Client: The target is a DUF5017 domain-containing protein from Chitinophaga, possibly just one domain of it: MKTVLIILSILTMTVSCKKEPKLDTPDFNLTASSVTFEAGKEGQFDFEGTAGIISFYSGETGFEYAPPGTAGSVNKSVTVKGYSDARPTKFTYTYAAKGTYKAFFVAKNVNIYAGKEVVRAITVTVTD
The starting design is a 64-residue minibinder: GEPFEEGERNLTLSEMAEVLAERMEMIVNNADDDDPERRRRDYEILKDLYQQVRERLEEQEAAQ
Where do they meet?

Consultant: A short binder strand pairs with the target's strand around G115 to V119. Binder helix 1 lies against target I53, K108 and V110, while helix 2 reaches target loops around Y83 and I112. All structures and binding verdicts here come from computation, with no experimental measurement behind them.

Client: With the starting design as the current lead, what does E6D+E8L do to the binder?

Consultant: Predicted affinity falls. Binder E6, in the opening loop, forms a salt bridge with target R120, and E8, in the strand, rests against target T25 and V118. Aspartate shortens the reach and leucine removes a charge, but the mutant has no reliable placement, so either could be responsible.

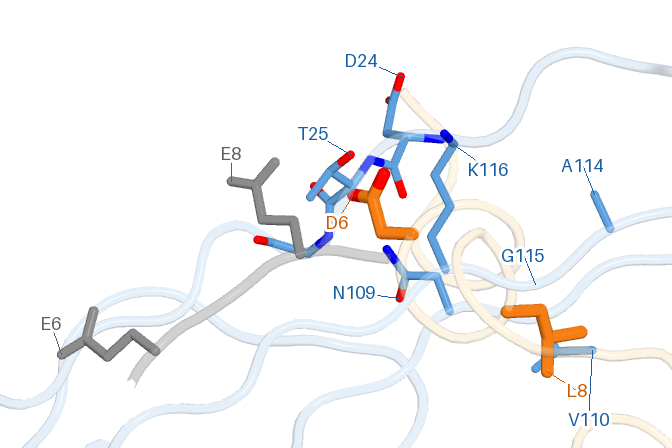
E6D+E8L laid onto the earlier pose near target T25, V110 and K116, with old side chains gray, new ones orange and target residues blue. Each close-up shows one of several predicted models, with close polar atoms joined by dashes; the description keeps to bonds found in a majority of the models.

Client: What about E5L+E8H+R38N?

Consultant: It is predicted to destabilize the complex. Binder E5 pairs with target K102, and R38, in helix 2, with target D85. Neutral replacements cannot keep those salt bridges, and histidine also changes the side chain facing target T25 and V118. The new pose is too uncertain to separate these effects.

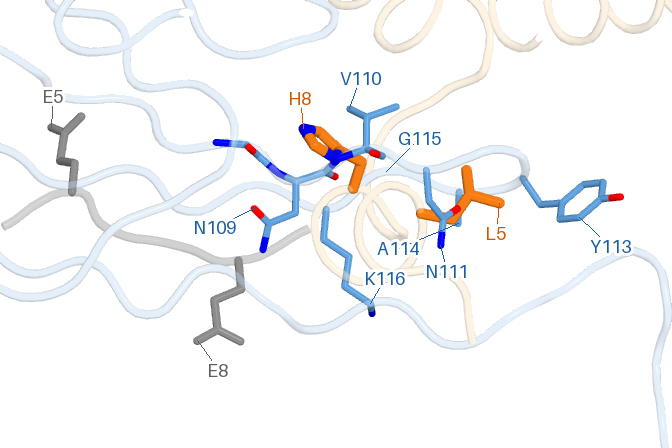
E8H and E5L laid onto the earlier pose, with target K108, V110, Y113 and K116.

Client: And R9Q+D42T+L49R?

Consultant: That mutant is inferior by the score, and its position is unresolved. In the lead, binder R9 forms a salt bridge with target E117, D42 hydrogen-bonds to target Y83, and L49 touches target I112. Removing the first two charges and putting one against a hydrophobic residue could each hurt.

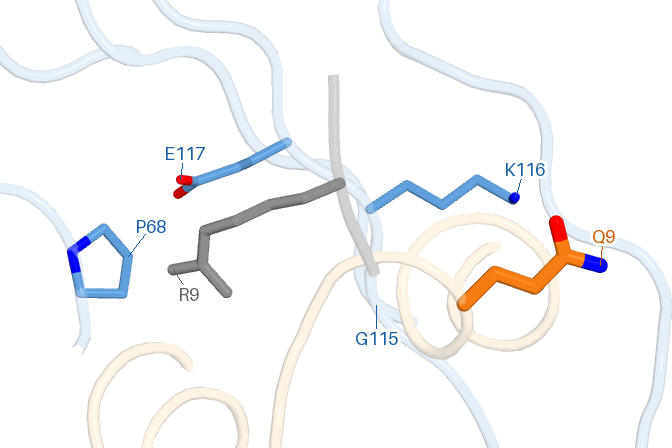
R9Q laid onto the earlier pose, with target P68, K116 and E117.

Client: How does R9K+R56I fare?

Consultant: The pair is predicted to be damaging. Lysine keeps the charge facing target E117 but lacks arginine's broad hydrogen-bonding tip. Binder R56, in helix 2, donates a hydrogen bond to the backbone of target I112, which an isoleucine side chain cannot do. No dependable pose shows which matters.

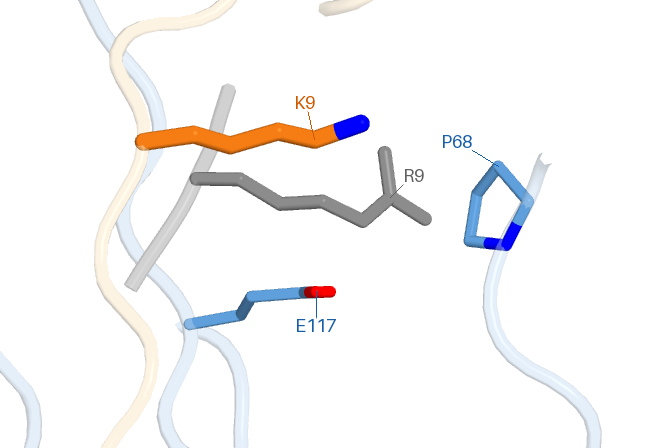
R9K with target P68 and E117.

Client: What happens with L49I+R56I?

Consultant: Predicted affinity falls, again without a clear pose. Both binder positions meet target I112 in the lead. Isoleucine at 49 stays hydrophobic but branches closer to the backbone. Sharing R56I with the previous mutant casts suspicion on the lost hydrogen bond, without isolating it.

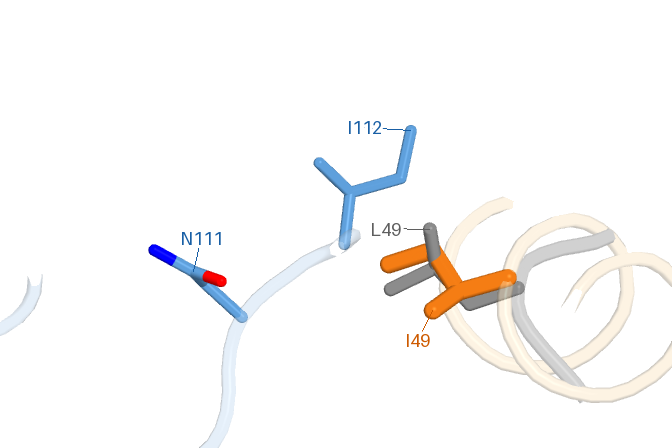
L49I laid onto the earlier pose, with target N111 and I112.

Client: What of E6P+L11Y?

Consultant: This is predicted to destabilize the complex. Proline gives up the charge facing target R120. Binder L11 pairs its backbone with target G115 and lies along target K116 and E117, where tyrosine may be too bulky. That is conjecture, since the mutant cannot be placed with confidence.

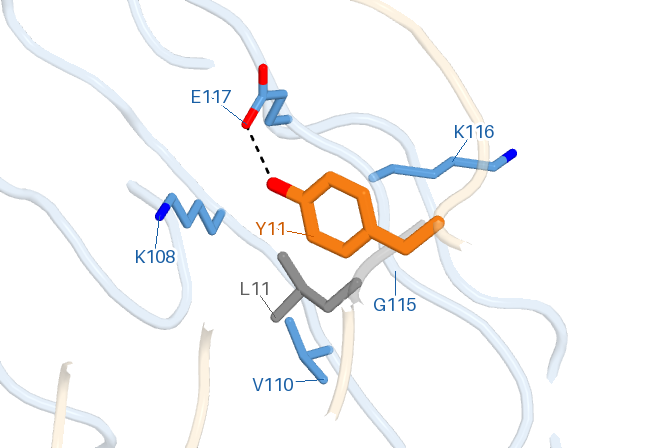
L11Y with target K108, V110, G115 and E117.

Client: And E6S+E8L+R23D?

Consultant: By the score it is inferior. Serine cannot form the salt bridge with target R120, leucine again replaces binder E8, and aspartate reverses the charge of a helix 1 residue lying against target I53. With the placement uncertain, the contacts cannot assign the loss.

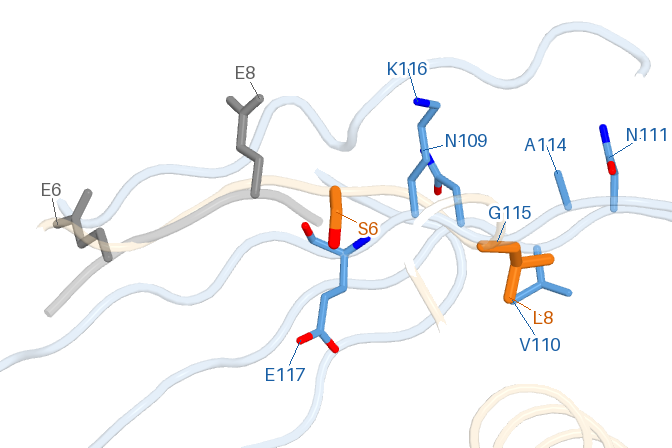
E8L and E6S laid onto the earlier pose, with target V110, K116 and E117.

Client: How about R9A+R56K?

Consultant: It is predicted to be damaging. Alanine strips away the binder side chain that meets target P68 and E117, and lysine may not reach the backbone of target I112 as arginine does. There is no trustworthy pose to confirm either idea, and the starting design remains the current lead.

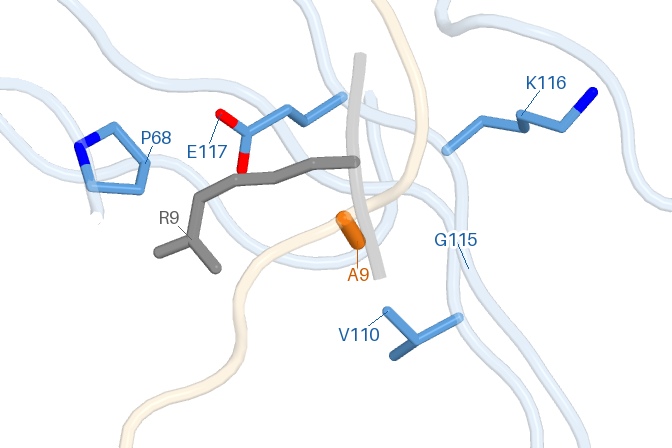
R9A with target P68, K116 and E117.

Client: What does F4Y+R23D+I27V do?

Consultant: It is predicted to be tolerated, scoring about level with the lead. Binder residue 4 moves from target A121 to P67, and binder E6 gains a hydrogen bond to the backbone of target A121. Meanwhile, binder D23 only grazes target I53 and Y83, and the smaller V27 loses the hold I27 has on target Y83. Gains and losses may cancel, and these mutations are not kept.

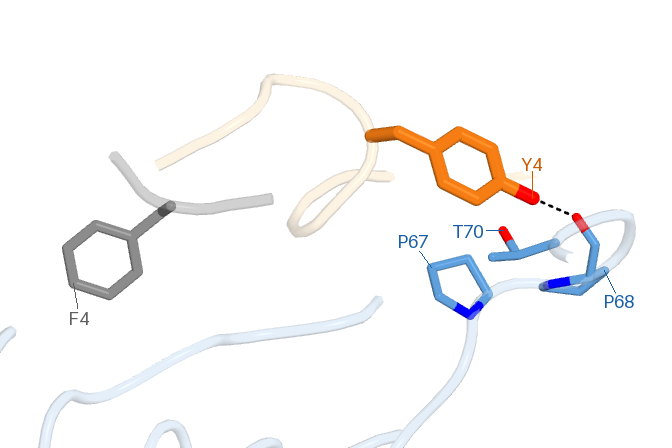
F4Y with target P67, P68 and T70, the old binder laid onto the new pose.

Client: And E5P+R23D+D42E?

Consultant: Predicted affinity rises sharply, and this becomes the current lead. The binder shifts its pose. Its P5 trades the salt bridge with target K102 for packing against target Y65 and F104, aromatic rings that suit proline's nonpolar ring. Binder D23 still touches target I53, but now hydrogen-bonds to target S55 and forms a salt bridge with K108, a lysine that could repel the old arginine. The longer E42 exchanges target Y83 for hydrogen bonds to the G82 backbone and S84.

Elsewhere, binder E6 bonds to the backbone of target A121, and binder E18 engages target P68 and G69. Binder V19 leaves target V110, and M26 leaves target T79. No mutation earns sole credit, and R23D brings no improvement in its earlier combinations.

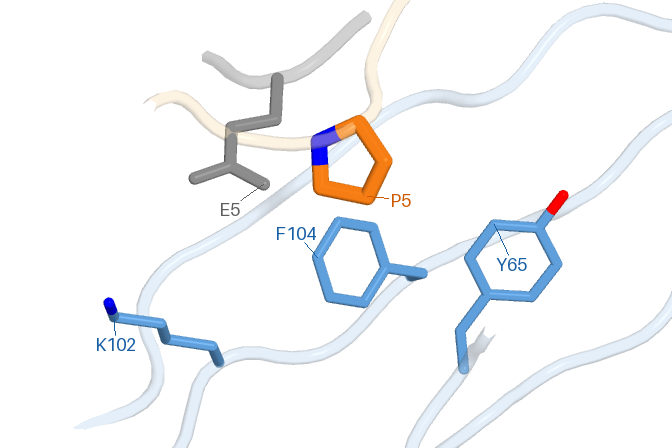
E5P with target Y65, K102 and F104.

Client: On that lead, what does R39E+L49M+Q52H do?

Consultant: It is predicted to destabilize the complex. Binder R39, in helix 2, hydrogen-bonds to the backbone of target T79, whereas glutamate finds no lasting partner. Binder M49 keeps leucine's contacts in this pose, target Y83 and N111, and adds I112, which H52 touches just as Q52 does. Binder D23 gains contacts with target G82 and Y83, but E15 and E18 leave the target's P68 loop. Losing the arginine and that loop plausibly outweighs the gains.

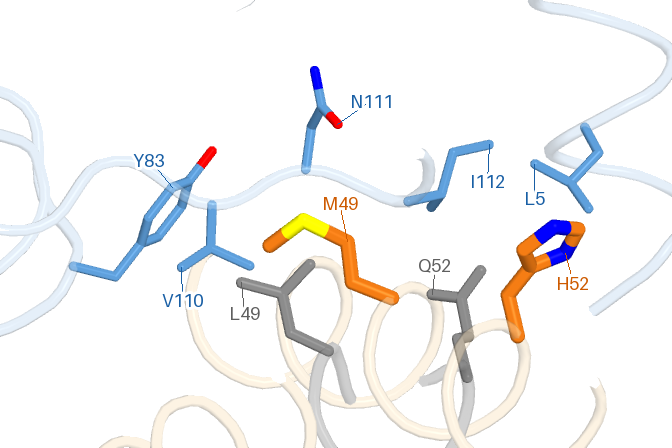
L49M and Q52H with target Y83, N111 and I112.

Client: What about F4H+E18D+L20E?

Consultant: Predicted affinity falls steeply. Binder F4 lies against target F104 in the lead, but the more polar histidine only brushes target K102. D18, shorter than glutamate, no longer reaches target P68 or the G69 backbone. E20 loses leucine's hydrophobic contact with target V110. All of these positions lose their grip, and new contacts with target T79 and I112 apparently do not compensate.

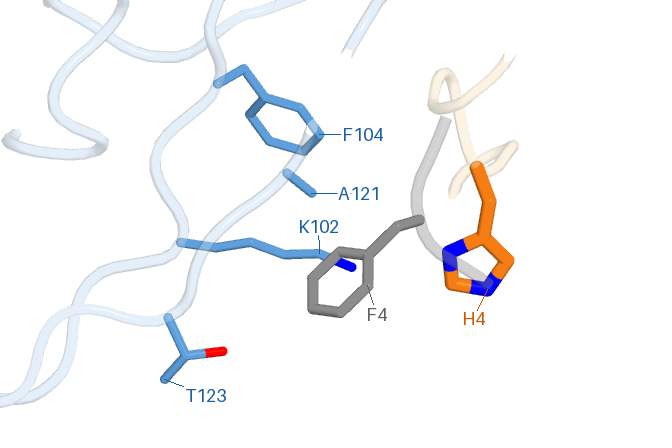
F4H with target K102, F104 and A121.

Client: And V19S+Q52H?

Consultant: This mutant is inferior by the score. Binder V19, in helix 1, sits against target P68 and K108, and serine exchanges that packing for a hydrogen bond to K108. Binder H52 still touches target I112. Binder E18 slips off target P68, and N30 off target V78 and T79, which may explain the decline.

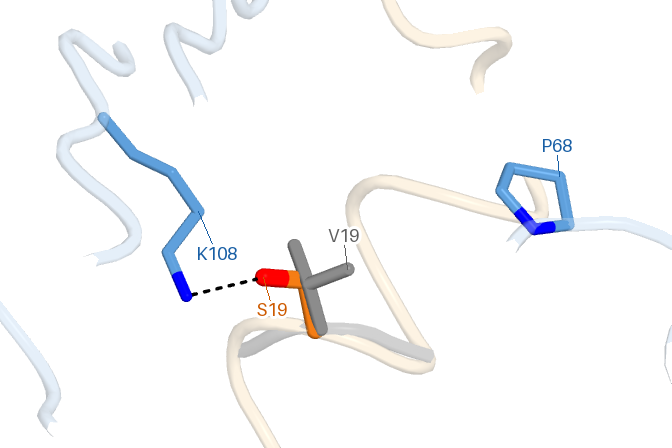
V19S with target P68 and K108.

Client: What happens with V19S+M26A?

Consultant: The pair is predicted to be advantageous and becomes the current lead. Binder S19 both hydrogen-bonds to target K108 and packs against it. Further along helix 1, M26 rests on target K76 and S77, whereas alanine only skims S77 and T79. Binder R39 gains a hydrogen bond to the backbone of target V80, though N30 loses one to target T79. The smaller side chain may let the binder settle differently. Since V19S appears in both mutants, their difference points to M26A helping, Q52H hurting, or both.

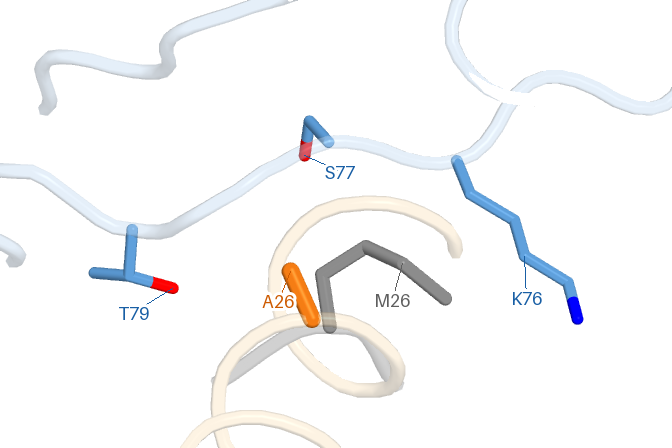
M26A with target K76, S77 and T79.

Client: From there, how does F4Y+E8I+R9E fare?

Consultant: It is predicted to be severely damaging. Binder Y4 keeps phenylalanine's contacts with target K102 and F104, while I8 keeps target T25 but loses V118. Binder E9 retains backbone pairing with target E117, but the salt bridge disappears and two acids now sit close together. Repulsion is a likely contributor, though it is not isolated. Binder R38 also leaves target A86.

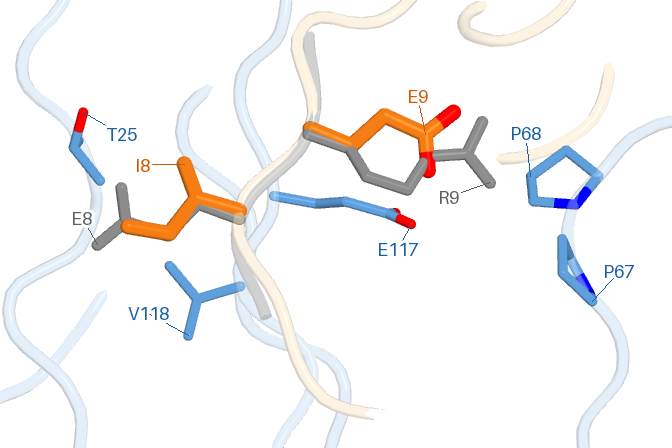
R9E and E8I with target T25, P68, E117 and V118.

Client: And G7W+R9N+R39Q?

Consultant: It is predicted to destabilize the complex greatly. Binder W7 keeps glycine's backbone bond to target V119 and adds packing against target Y65, F104 and V119. However, N9 offers target E117 a neutral hydrogen bond in place of a salt bridge, and Q39 loses arginine's bonds to the backbone of target T79 and V80. Binder E6, I27 and R38 also lose contacts. The added bulk either fails to offset the missing arginines or itself disturbs the fit.

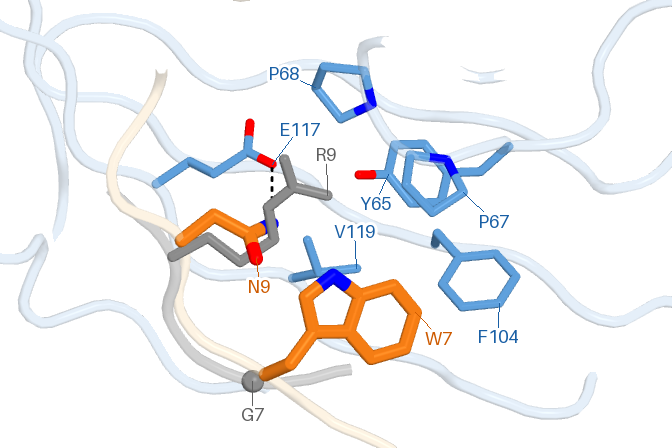
R9N and G7W with target Y65, F104, E117 and V119.

Client: Which design comes out best overall?

Consultant: The one carrying E5P+V19S+R23D+M26A+D42E. It is far superior to the start by the score, with a confidently predicted interface: GEPFPEGERNLTLSEMAESLAEDMEAIVNNADDDDPERRRREYEILKDLYQQVRERLEEQEAAQ

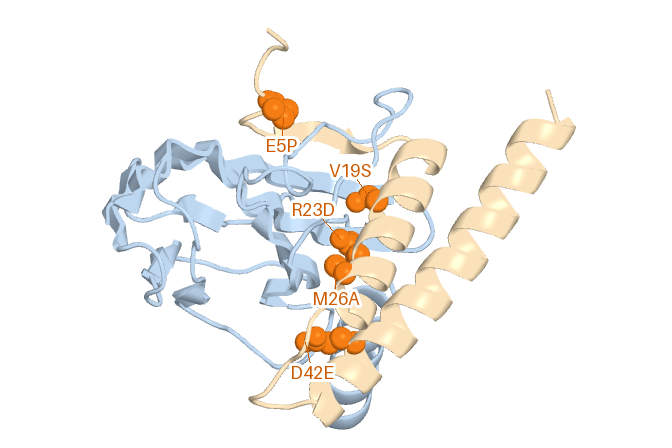
The whole final complex, with the target pale blue, the binder pale orange and side chains that differ from the start as orange spheres.

Client: So what does this target want from a binder?

Consultant: The predictions favor backbone pairing from binder G7, R9 and L11 to target V119, E117 and G115, with arginine at 9 supplying a salt bridge. They favor nonpolar rings at binder 4 and 5 against target F104, and leucine at 20 against target V110. Target K108 suits an acid at binder 23, with a small hydroxyl nearby at 19, and alanine suffices at 26. Glutamates at binder 18 and 42 reach the target's G69 and G82 to S84 loops, while arginines at 39 and 56 bond to the target backbone at T79, V80 and I112.

The predictions argue against replacing those arginines or the glutamates at binder 6 and 8, shortening E18, putting a charge at 20 or introducing histidine at 52. Since every mutant combines mutations, these preferences are inferred from combinations.